Student: The target is a carbohydrate sulfotransferase from Bdelloidea.

Target sequence: MFVRHPFERLASAYKERIATLEKDRIQPEPYYDDIRKFICQRYTHPNWVRSLLKKVHPCENFIPPFKHFVEFILTNTETSFGIARMDGHWQPYTVVCQVCKFKYNFIGKYETFNHDFNSLLKRLNVSDWNNEKRRGASGHNTWDYQQLFSSLPDNLICRLKRLYNDDFQLFNYRIEDYVNRTTLTC

Starting binder: MEILAVSPEDDELKIKVKSDDEEEVREFIEKNKKNLREDLDENETARFKLFPDEGDNTYLIIIKVED

Predicted structure:
Amino acid sequence: MFVRHPFERLASAYKERIATLEKDRIQPEPYYDDIRKFICQRYTHPNWVRSLLKKVHPCENFIPPFKHFVEFILTNTETSFGIARMDGHWQPYTVVCQVCKFKYNFIGKYETFNHDFNSLLKRLNVSDWNNEKRRGASGHNTWDYQQLFSSLPDNLICRLKRLYNDDFQLFNYRIEDYVNRTTLTC
Amino acid sequence: MEILAVSPEDDELKIKVKSDDEEEVREFIEKNKKNLREDLDENETARFKLFPDEGDNTYLIIIKVED
Repeated sequence: MFVRHPFERLASAYKERIATLEKDRIQPEPYYDDIRKFICQRYTHPNWVRSLLKKVHPCENFIPPFKHFVEFILTNTETSFGIARMDGHWQPYTVVCQVCKFKYNFIGKYETFNHDFNSLLKRLNVSDWNNEKRRGASGHNTWDYQQLFSSLPDNLICRLKRLYNDDFQLFNYRIEDYVNRTTLTC
Repeated sequence: MEILAVSPEDDELKIKVKSDDEEEVREFIEKNKKNLREDLDENETARFKLFPDEGDNTYLIIIKVED
């Protein structure tokens, strides 16, 4: 199986599904418009923004900031039931695949795709396979995603770290790949 | 005039609009200045900035409230 950094996955899901209005998507999904409106109504602050939105355009074409989206997804993560009901695009991998730890003989990473794919071919005894046609993993610019997390206060970063803790541990990812905070205390 | 997107960021509110007439956008700004004034405390000041945006006939309005 191939995995990616939990924060990269979260940022990608935000940019593609929340920060892109349905009218601008190739395949619109009304479900995400409902999420944007819910975040607008539930997490809108300061008060002058809320008042103005009521008069101008009540939560239509609203793009939540990343901070409010993170607050939204964290609201029900105090229980395993709440975590199990998360949208699959930002739900932890280890919740989706409860048996990942001892059913997989190989775990590749998108960050090192060419190396890990060649290692997989070797494990499968594909020594007579012509691997000159290699495929690299397509990824977004990591710098863009790192900027999203720079907008978050430390308490939200710590809660995200806790939510994805098993993913970080099992797949040997580091929060420092996306968060550079010298005084982060969780 | 069409409101394309509304997004708060930190202490600002960004509104993207499309209009064939820039004066229509400026009238929208003046109306919202009046509306916002009614909701602000006496020591608060609203600042509105208007910029052309990347699309044809598109504008970016940035609103910030300061003490």

Tutor: All the structures and effects here are model predictions, untested by experiment.

Student: With A5T/L40W, is the predicted binder stronger or weaker?

Tutor: Much weaker, with no reliable pose. The binder's Ala5 only grazes target Leu21, Asn61 and Ile63, and its loop residue Leu40 grazes target Trp48. Added bulk may crowd these edges. The starting binder remains the working design.

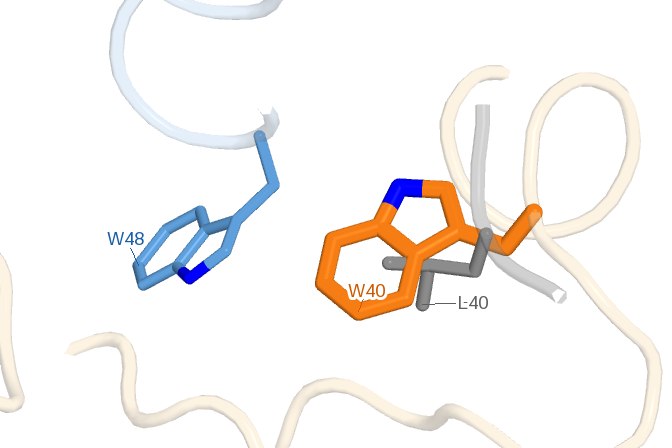
L40W near target Trp48, overlaid on the earlier pose, with the old side chain gray, the new orange and the target blue. Only one of the repeated predictions is pictured each time, with dashes for its possible hydrogen bonds; only those that persist from model to model count as bonds in the text.

Student: What is the predicted verdict on D11R/L13E/I63V: tighter, looser or the same?

Tutor: Far looser, with no dependable placement, so we discard it. The binder's strand residues Leu13 and Ile63 lie against target Trp48, which its Asp11 skims. Charging one greasy contact and shortening another plausibly strips cover from that ring.

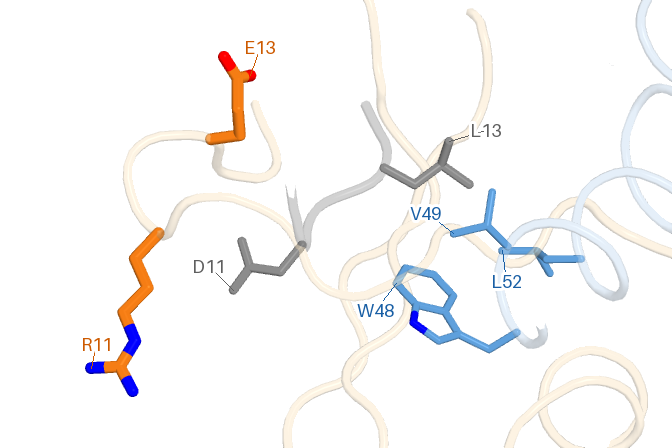
L13E and D11R overlaid on the earlier pose, with target Trp48, Val49 and Leu52.

Student: Does I3N/L4Q/N32V raise, lower or preserve predicted binding?

Tutor: It lowers it sharply, leaving no credible complex to keep. Binder Ile3 rests on target His57, and the backbones of binder Ile3 and Leu4 hydrogen-bond to target Asn61 and Lys23, respectively. Polar replacements may unsettle this first strand. Binder Asn32, against target Leu52, changes too, so the cause is unclear.

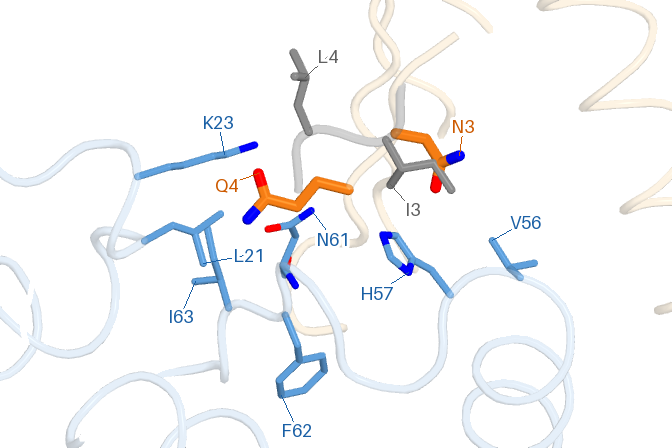
I3N and L4Q overlaid on the earlier pose, with target residues including Lys23, His57 and Asn61.

Student: Would P8F/L13H give a stronger or weaker binder in the model?

Tutor: Far weaker, without a trustworthy pose, so it is dropped. Binder Pro8 nestles against target Phe62 and Pro65, where phenylalanine may fit poorly. Histidine at binder position 13 also puts a more polar group beside target Trp48.

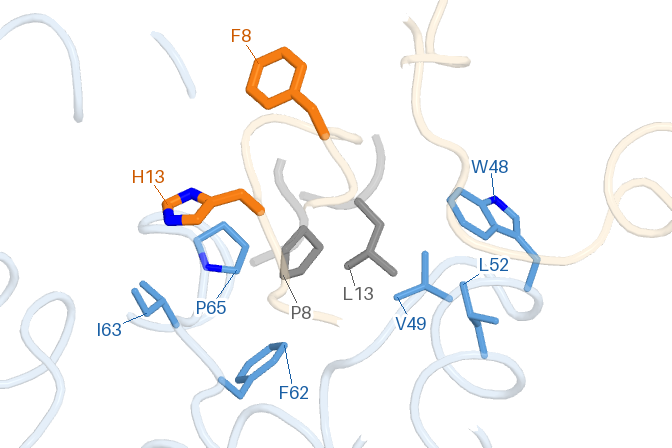
L13H and P8F overlaid on the earlier pose, with target residues including Trp48, Phe62 and Pro65.

Student: And E2W/L4D: is computed binding tighter, looser or the same?

Tutor: Much looser, and we leave it behind. Binder Glu2 brushes target Lys23, which bonds to the backbone of binder Leu4. Aspartate might seem to suit a lysine, but it favors strands poorly, which may matter more. No reliable pose emerges to check that.

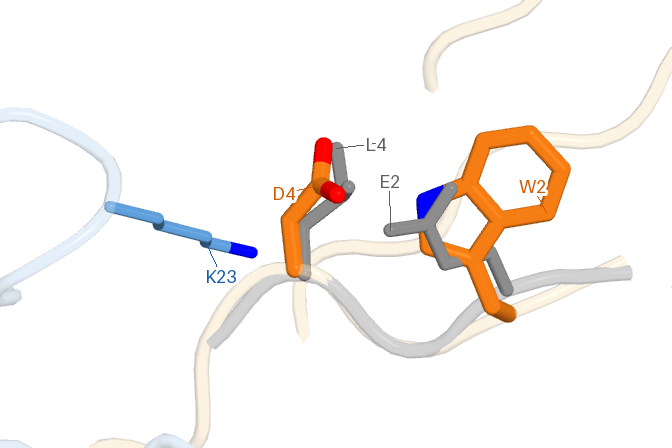
E2W and L4D overlaid on the earlier pose, with target Lys23.

Student: Is L4I/L36Q expected to raise, lower or preserve binding?

Tutor: To lower it greatly, with no convincing pose, so the working design stands. Leu36, on the binder's helix, presses against target Trp48, and polar glutamine probably covers that ring poorly. The subtler change at binder Leu4 could also contribute.

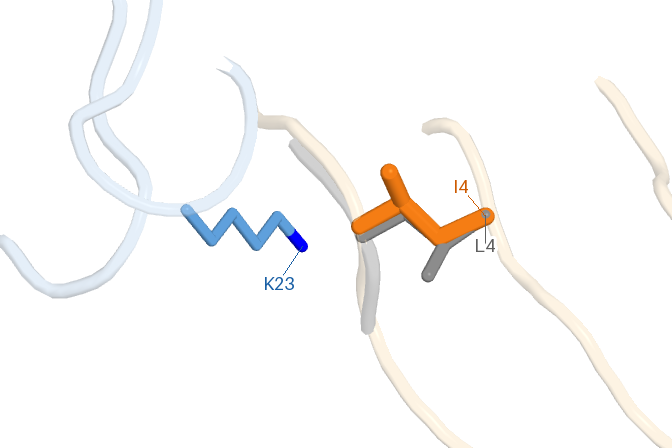
L4I overlaid on the earlier pose, with target Lys23.

Student: Does A5N/K64Y make a stronger or weaker predicted binder?

Tutor: Neither; it is comparable and is not adopted. Binder Asn5 packs against target Ile63, which alanine only grazed, and binder Leu13 gains contact with target Leu52. Binder Tyr64, like the lysine before it, hardly reaches target Trp48. The extra contacts bring no evident benefit.

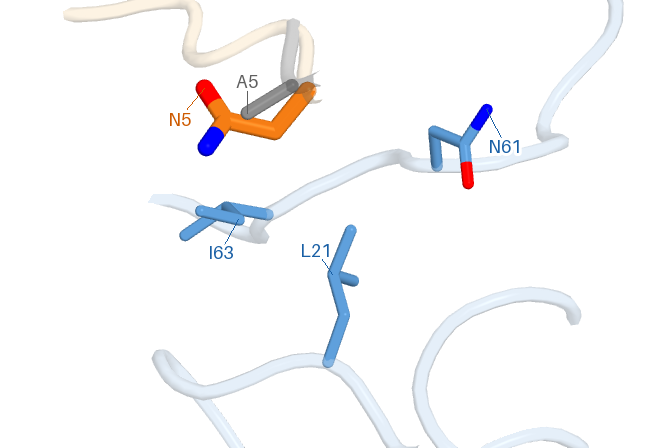
A5N with target Leu21, Asn61 and Ile63.

Student: Your predicted verdict on L4I/A5F: tighter, looser or the same?

Tutor: Far looser, with no reliable placement, and it is discarded. Phenylalanine may be too large at binder position 5, near target Leu21, Asn61 and Ile63, where asparagine fits. But L4I appears in another severe loss, so it is also suspect.

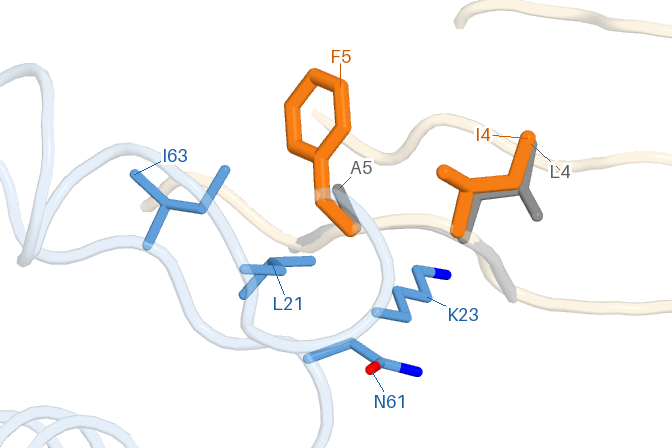
L4I and A5F overlaid on the earlier pose, with target Leu21, Lys23, Asn61 and Ile63.

Student: Does E2S/L40F raise, lower or preserve modelled binding?

Tutor: It lowers it steeply, leaving no dependable pose, so we drop it. As in round one, an aromatic replaces binder Leu40 beside target Trp48, suggesting limited room. Losing binder Glu2's charge near target Lys23 is another possibility.

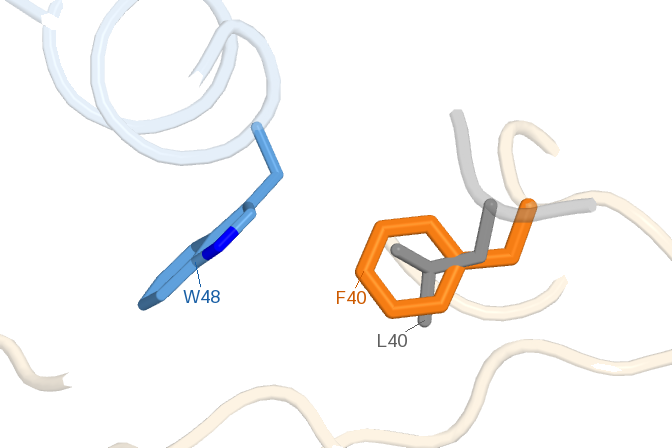
L40F overlaid on the earlier pose, with target Trp48.

Student: With V6L/L36V, is the predicted binder stronger or weaker?

Tutor: Stronger, and this becomes the working design. Binder Leu6 retains valine's contact with target Leu53 and its backbone pairing with target Asn61 and Ile63. Binder Val36 still meets target Trp48.

The binder's Pro8, Leu13 and Asp39 gain contacts with target His45, Leu52 and Trp48, respectively, though Asp39 loses its salt bridge to target Lys55 and its packing against target Ser51. Resizing two hydrophobic side chains together may let the surfaces settle better.

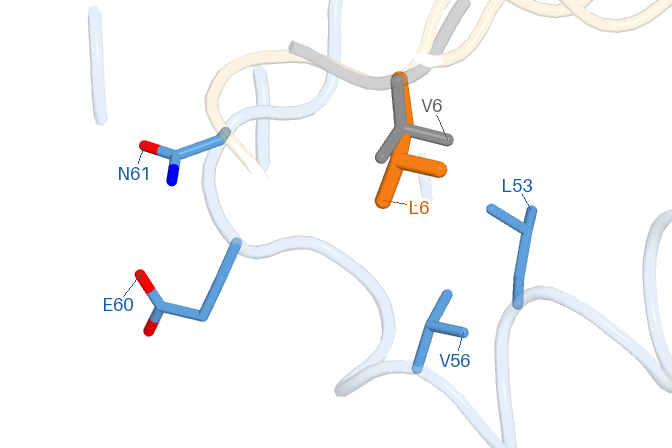
V6L with target Leu53, Val56, Glu60 and Asn61.

Student: Is P8H/N32V/D39N predicted to be tighter, looser or the same?

Tutor: Tighter, and all three mutations carry forward. Binder His8 keeps target Phe62 and trades target His45 and Pro65 for Pro46 and Val49. It also adds a backbone hydrogen bond with target Ile63, plausibly because it has the amide hydrogen that proline lacks.

Binder Val32 offers target Leu52 a nonpolar partner. Binder Asn39 keeps aspartate's contact with target Trp48 and hydrogen bond to target Ser51, and now packs against that serine too. Elsewhere, binder Glu9 bonds to target Phe66's backbone and binder Asn35 to target Ser51, while binder Leu6 and Leu13 lose target Leu53 and Leu52. No single mutation can claim the gain.

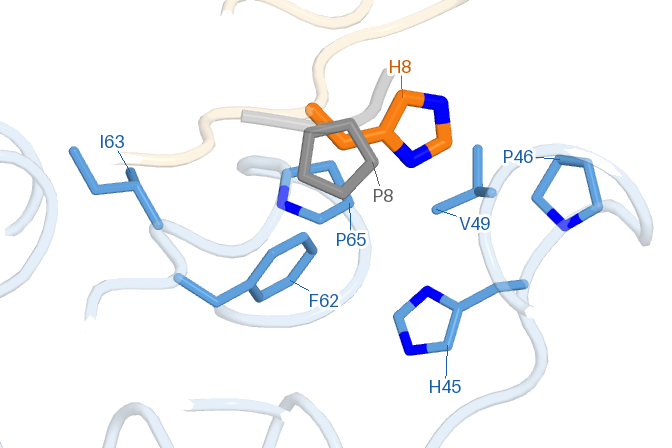
P8H with target His45, Pro46, Val49, Phe62, Ile63 and Pro65.

Student: Does N35L/V36Y/E44Y raise, lower or preserve computed binding?

Tutor: It lowers it heavily, with no credible pose, and is rejected. Leucine cannot make binder Asn35's side-chain hydrogen bonds, and that residue bonds to target Ser51 and Leu52's backbone. Tyrosine may overfill binder Val36's place against target Trp48 and Leu52. Binder Glu44 only skims that tryptophan.

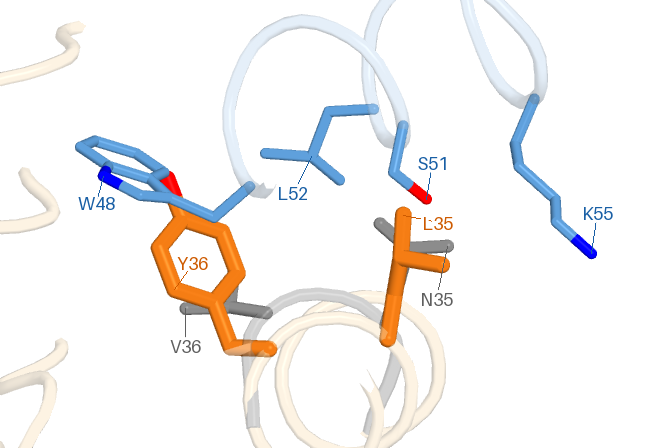
N35L and V36Y overlaid on the earlier pose, with target Trp48, Ser51, Leu52 and Lys55.

Student: Would L6I/E9A/L13V be stronger or weaker in the model?

Tutor: Neither, so the working design stays. Binder Ile6 keeps the backbone pairing and target His57, adding target Leu53 and Phe62, while binder Val13 still meets target Trp48. However, binder Ala9 loses glutamate's bond to target Phe66 and most contact with target Pro65, and binder Asn35 stops packing against target Leu52. Gains and losses may cancel.

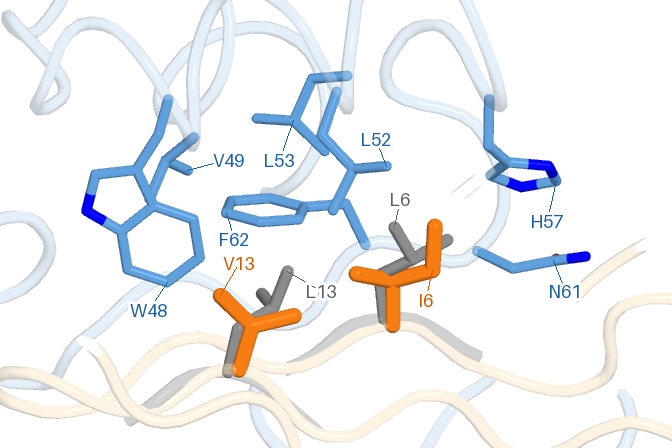
L6I and L13V with target residues including Trp48, Leu53, His57 and Phe62.

Student: What is the predicted verdict on D11N/K31I: tighter, looser or the same?

Tutor: About the same, and it is not kept. Binder position 11 only brushes target Trp48, charged or neutral. On the binder's helix, Lys31 has no steady contact and Ile31 just grazes target Lys55. Both seem peripheral.

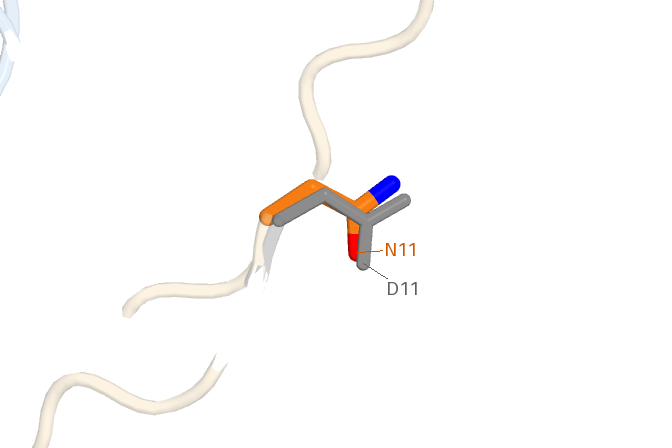
D11N, with no target residue close enough to be drawn.

Student: Is S7I/K31I expected to raise, lower or preserve binding?

Tutor: To raise it, giving a new working design. Binder Ile7 lies against target Ile63 as serine did, but offers more hydrophobic surface and favors a strand. Binder Ile31 again just grazes target Lys55. Binder Leu6 regains target Leu53, binder His8 swaps target Pro46 for Pro65, and binder Glu9 loses its bond to target Phe66. The previous round points toward S7I as the cause, though it is never tried alone.

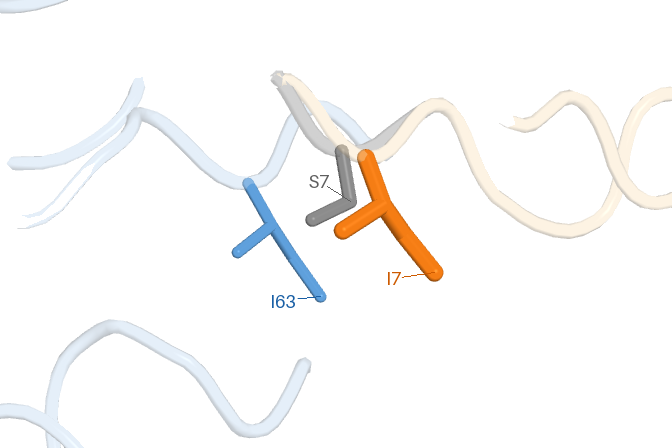
S7I with target Ile63.

Student: With L6I/N39D, is the predicted binder stronger or weaker?

Tutor: Much weaker, and the pose shifts, so we drop it. Binder Ile6 keeps its backbone pairing and target Leu53 but loses target His57. Binder Asp39 still bonds to target Ser51 but no longer packs against it or target Trp48. Binder Ile3 also loses target Val56, and binder Asn35 loses target Leu52. Isoleucine 6 and aspartate 39 were each tolerated in earlier binders, so their cost probably depends on context.

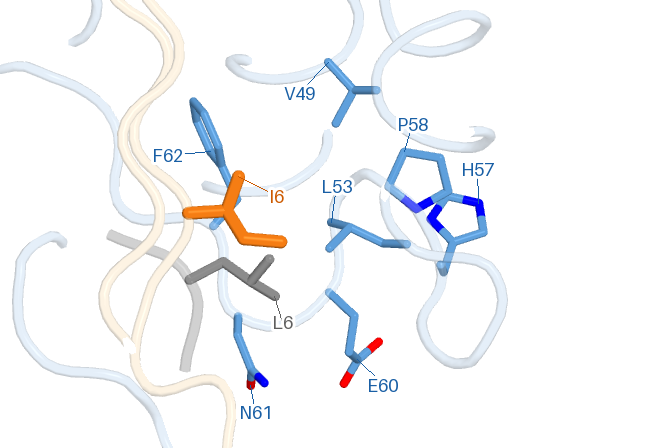
L6I with target residues including Leu53, His57, Asn61 and Phe62.

Student: And L4G/F28I: is computed binding tighter, looser or the same?

Tutor: Far looser, with no reliable pose, so it is not kept. Flexible glycine may loosen the binder strand that bonds to target Lys23, while isoleucine may not reach target Val56 as binder Phe28 does.

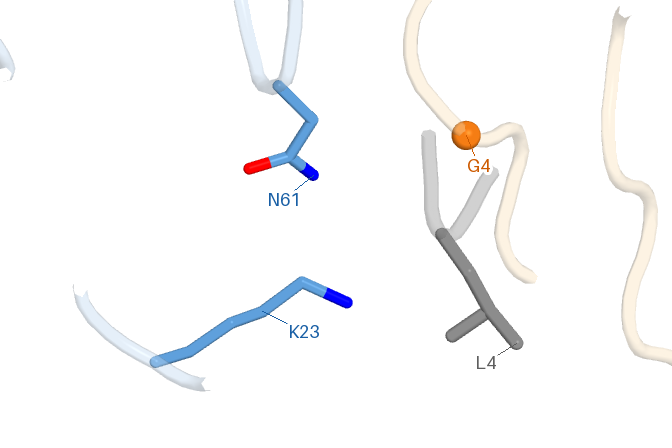
L4G overlaid on the earlier pose, with target Lys23 and Asn61.

Student: Which design is best overall?

Tutor: The one carrying V6L/S7I/P8H/K31I/N32V/L36V/D39N. It is predicted to bind far better than the start, with a confidently modelled interface.

Its sequence: MEILALIHEDDELKIKVKSDDEEEVREFIEIVKKNVRENLDENETARFKLFPDEGDNTYLIIIKVED

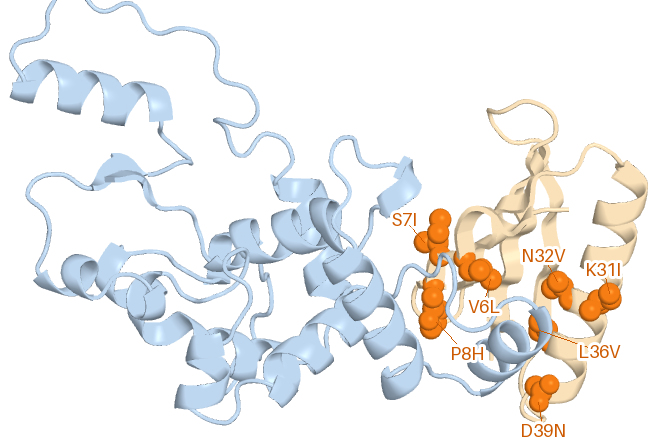
The whole final complex, with the target pale blue, the binder pale orange and side chains that differ from the start as orange spheres.

Student: What does this target want from a binder?

Tutor: The predictions favor a binder strand whose backbone pairs with target Asn61 and Ile63 through positions 6 and 8. They favor hydrophobic side chains at binder positions 3, 6 and 7, against target Val56, His57, Leu53 and Ile63, and histidine at 8, beside target Phe62.

They also favor surrounding target Trp48 with modest aliphatic side chains at binder positions 13, 36, 40, 63 and 65. Binder Phe28 and Val32 cover target Val56 and Leu52, while binder Asn35 and Asn39 supply neutral hydrogen bonds to target Leu52's backbone and Ser51.

Within the binder, avoid polar residues at 13 and 36, aromatics at 36 and 40, and replacing Leu4, which accompanies a large predicted loss every time. These cautions remain inferences, because every round changes several residues together.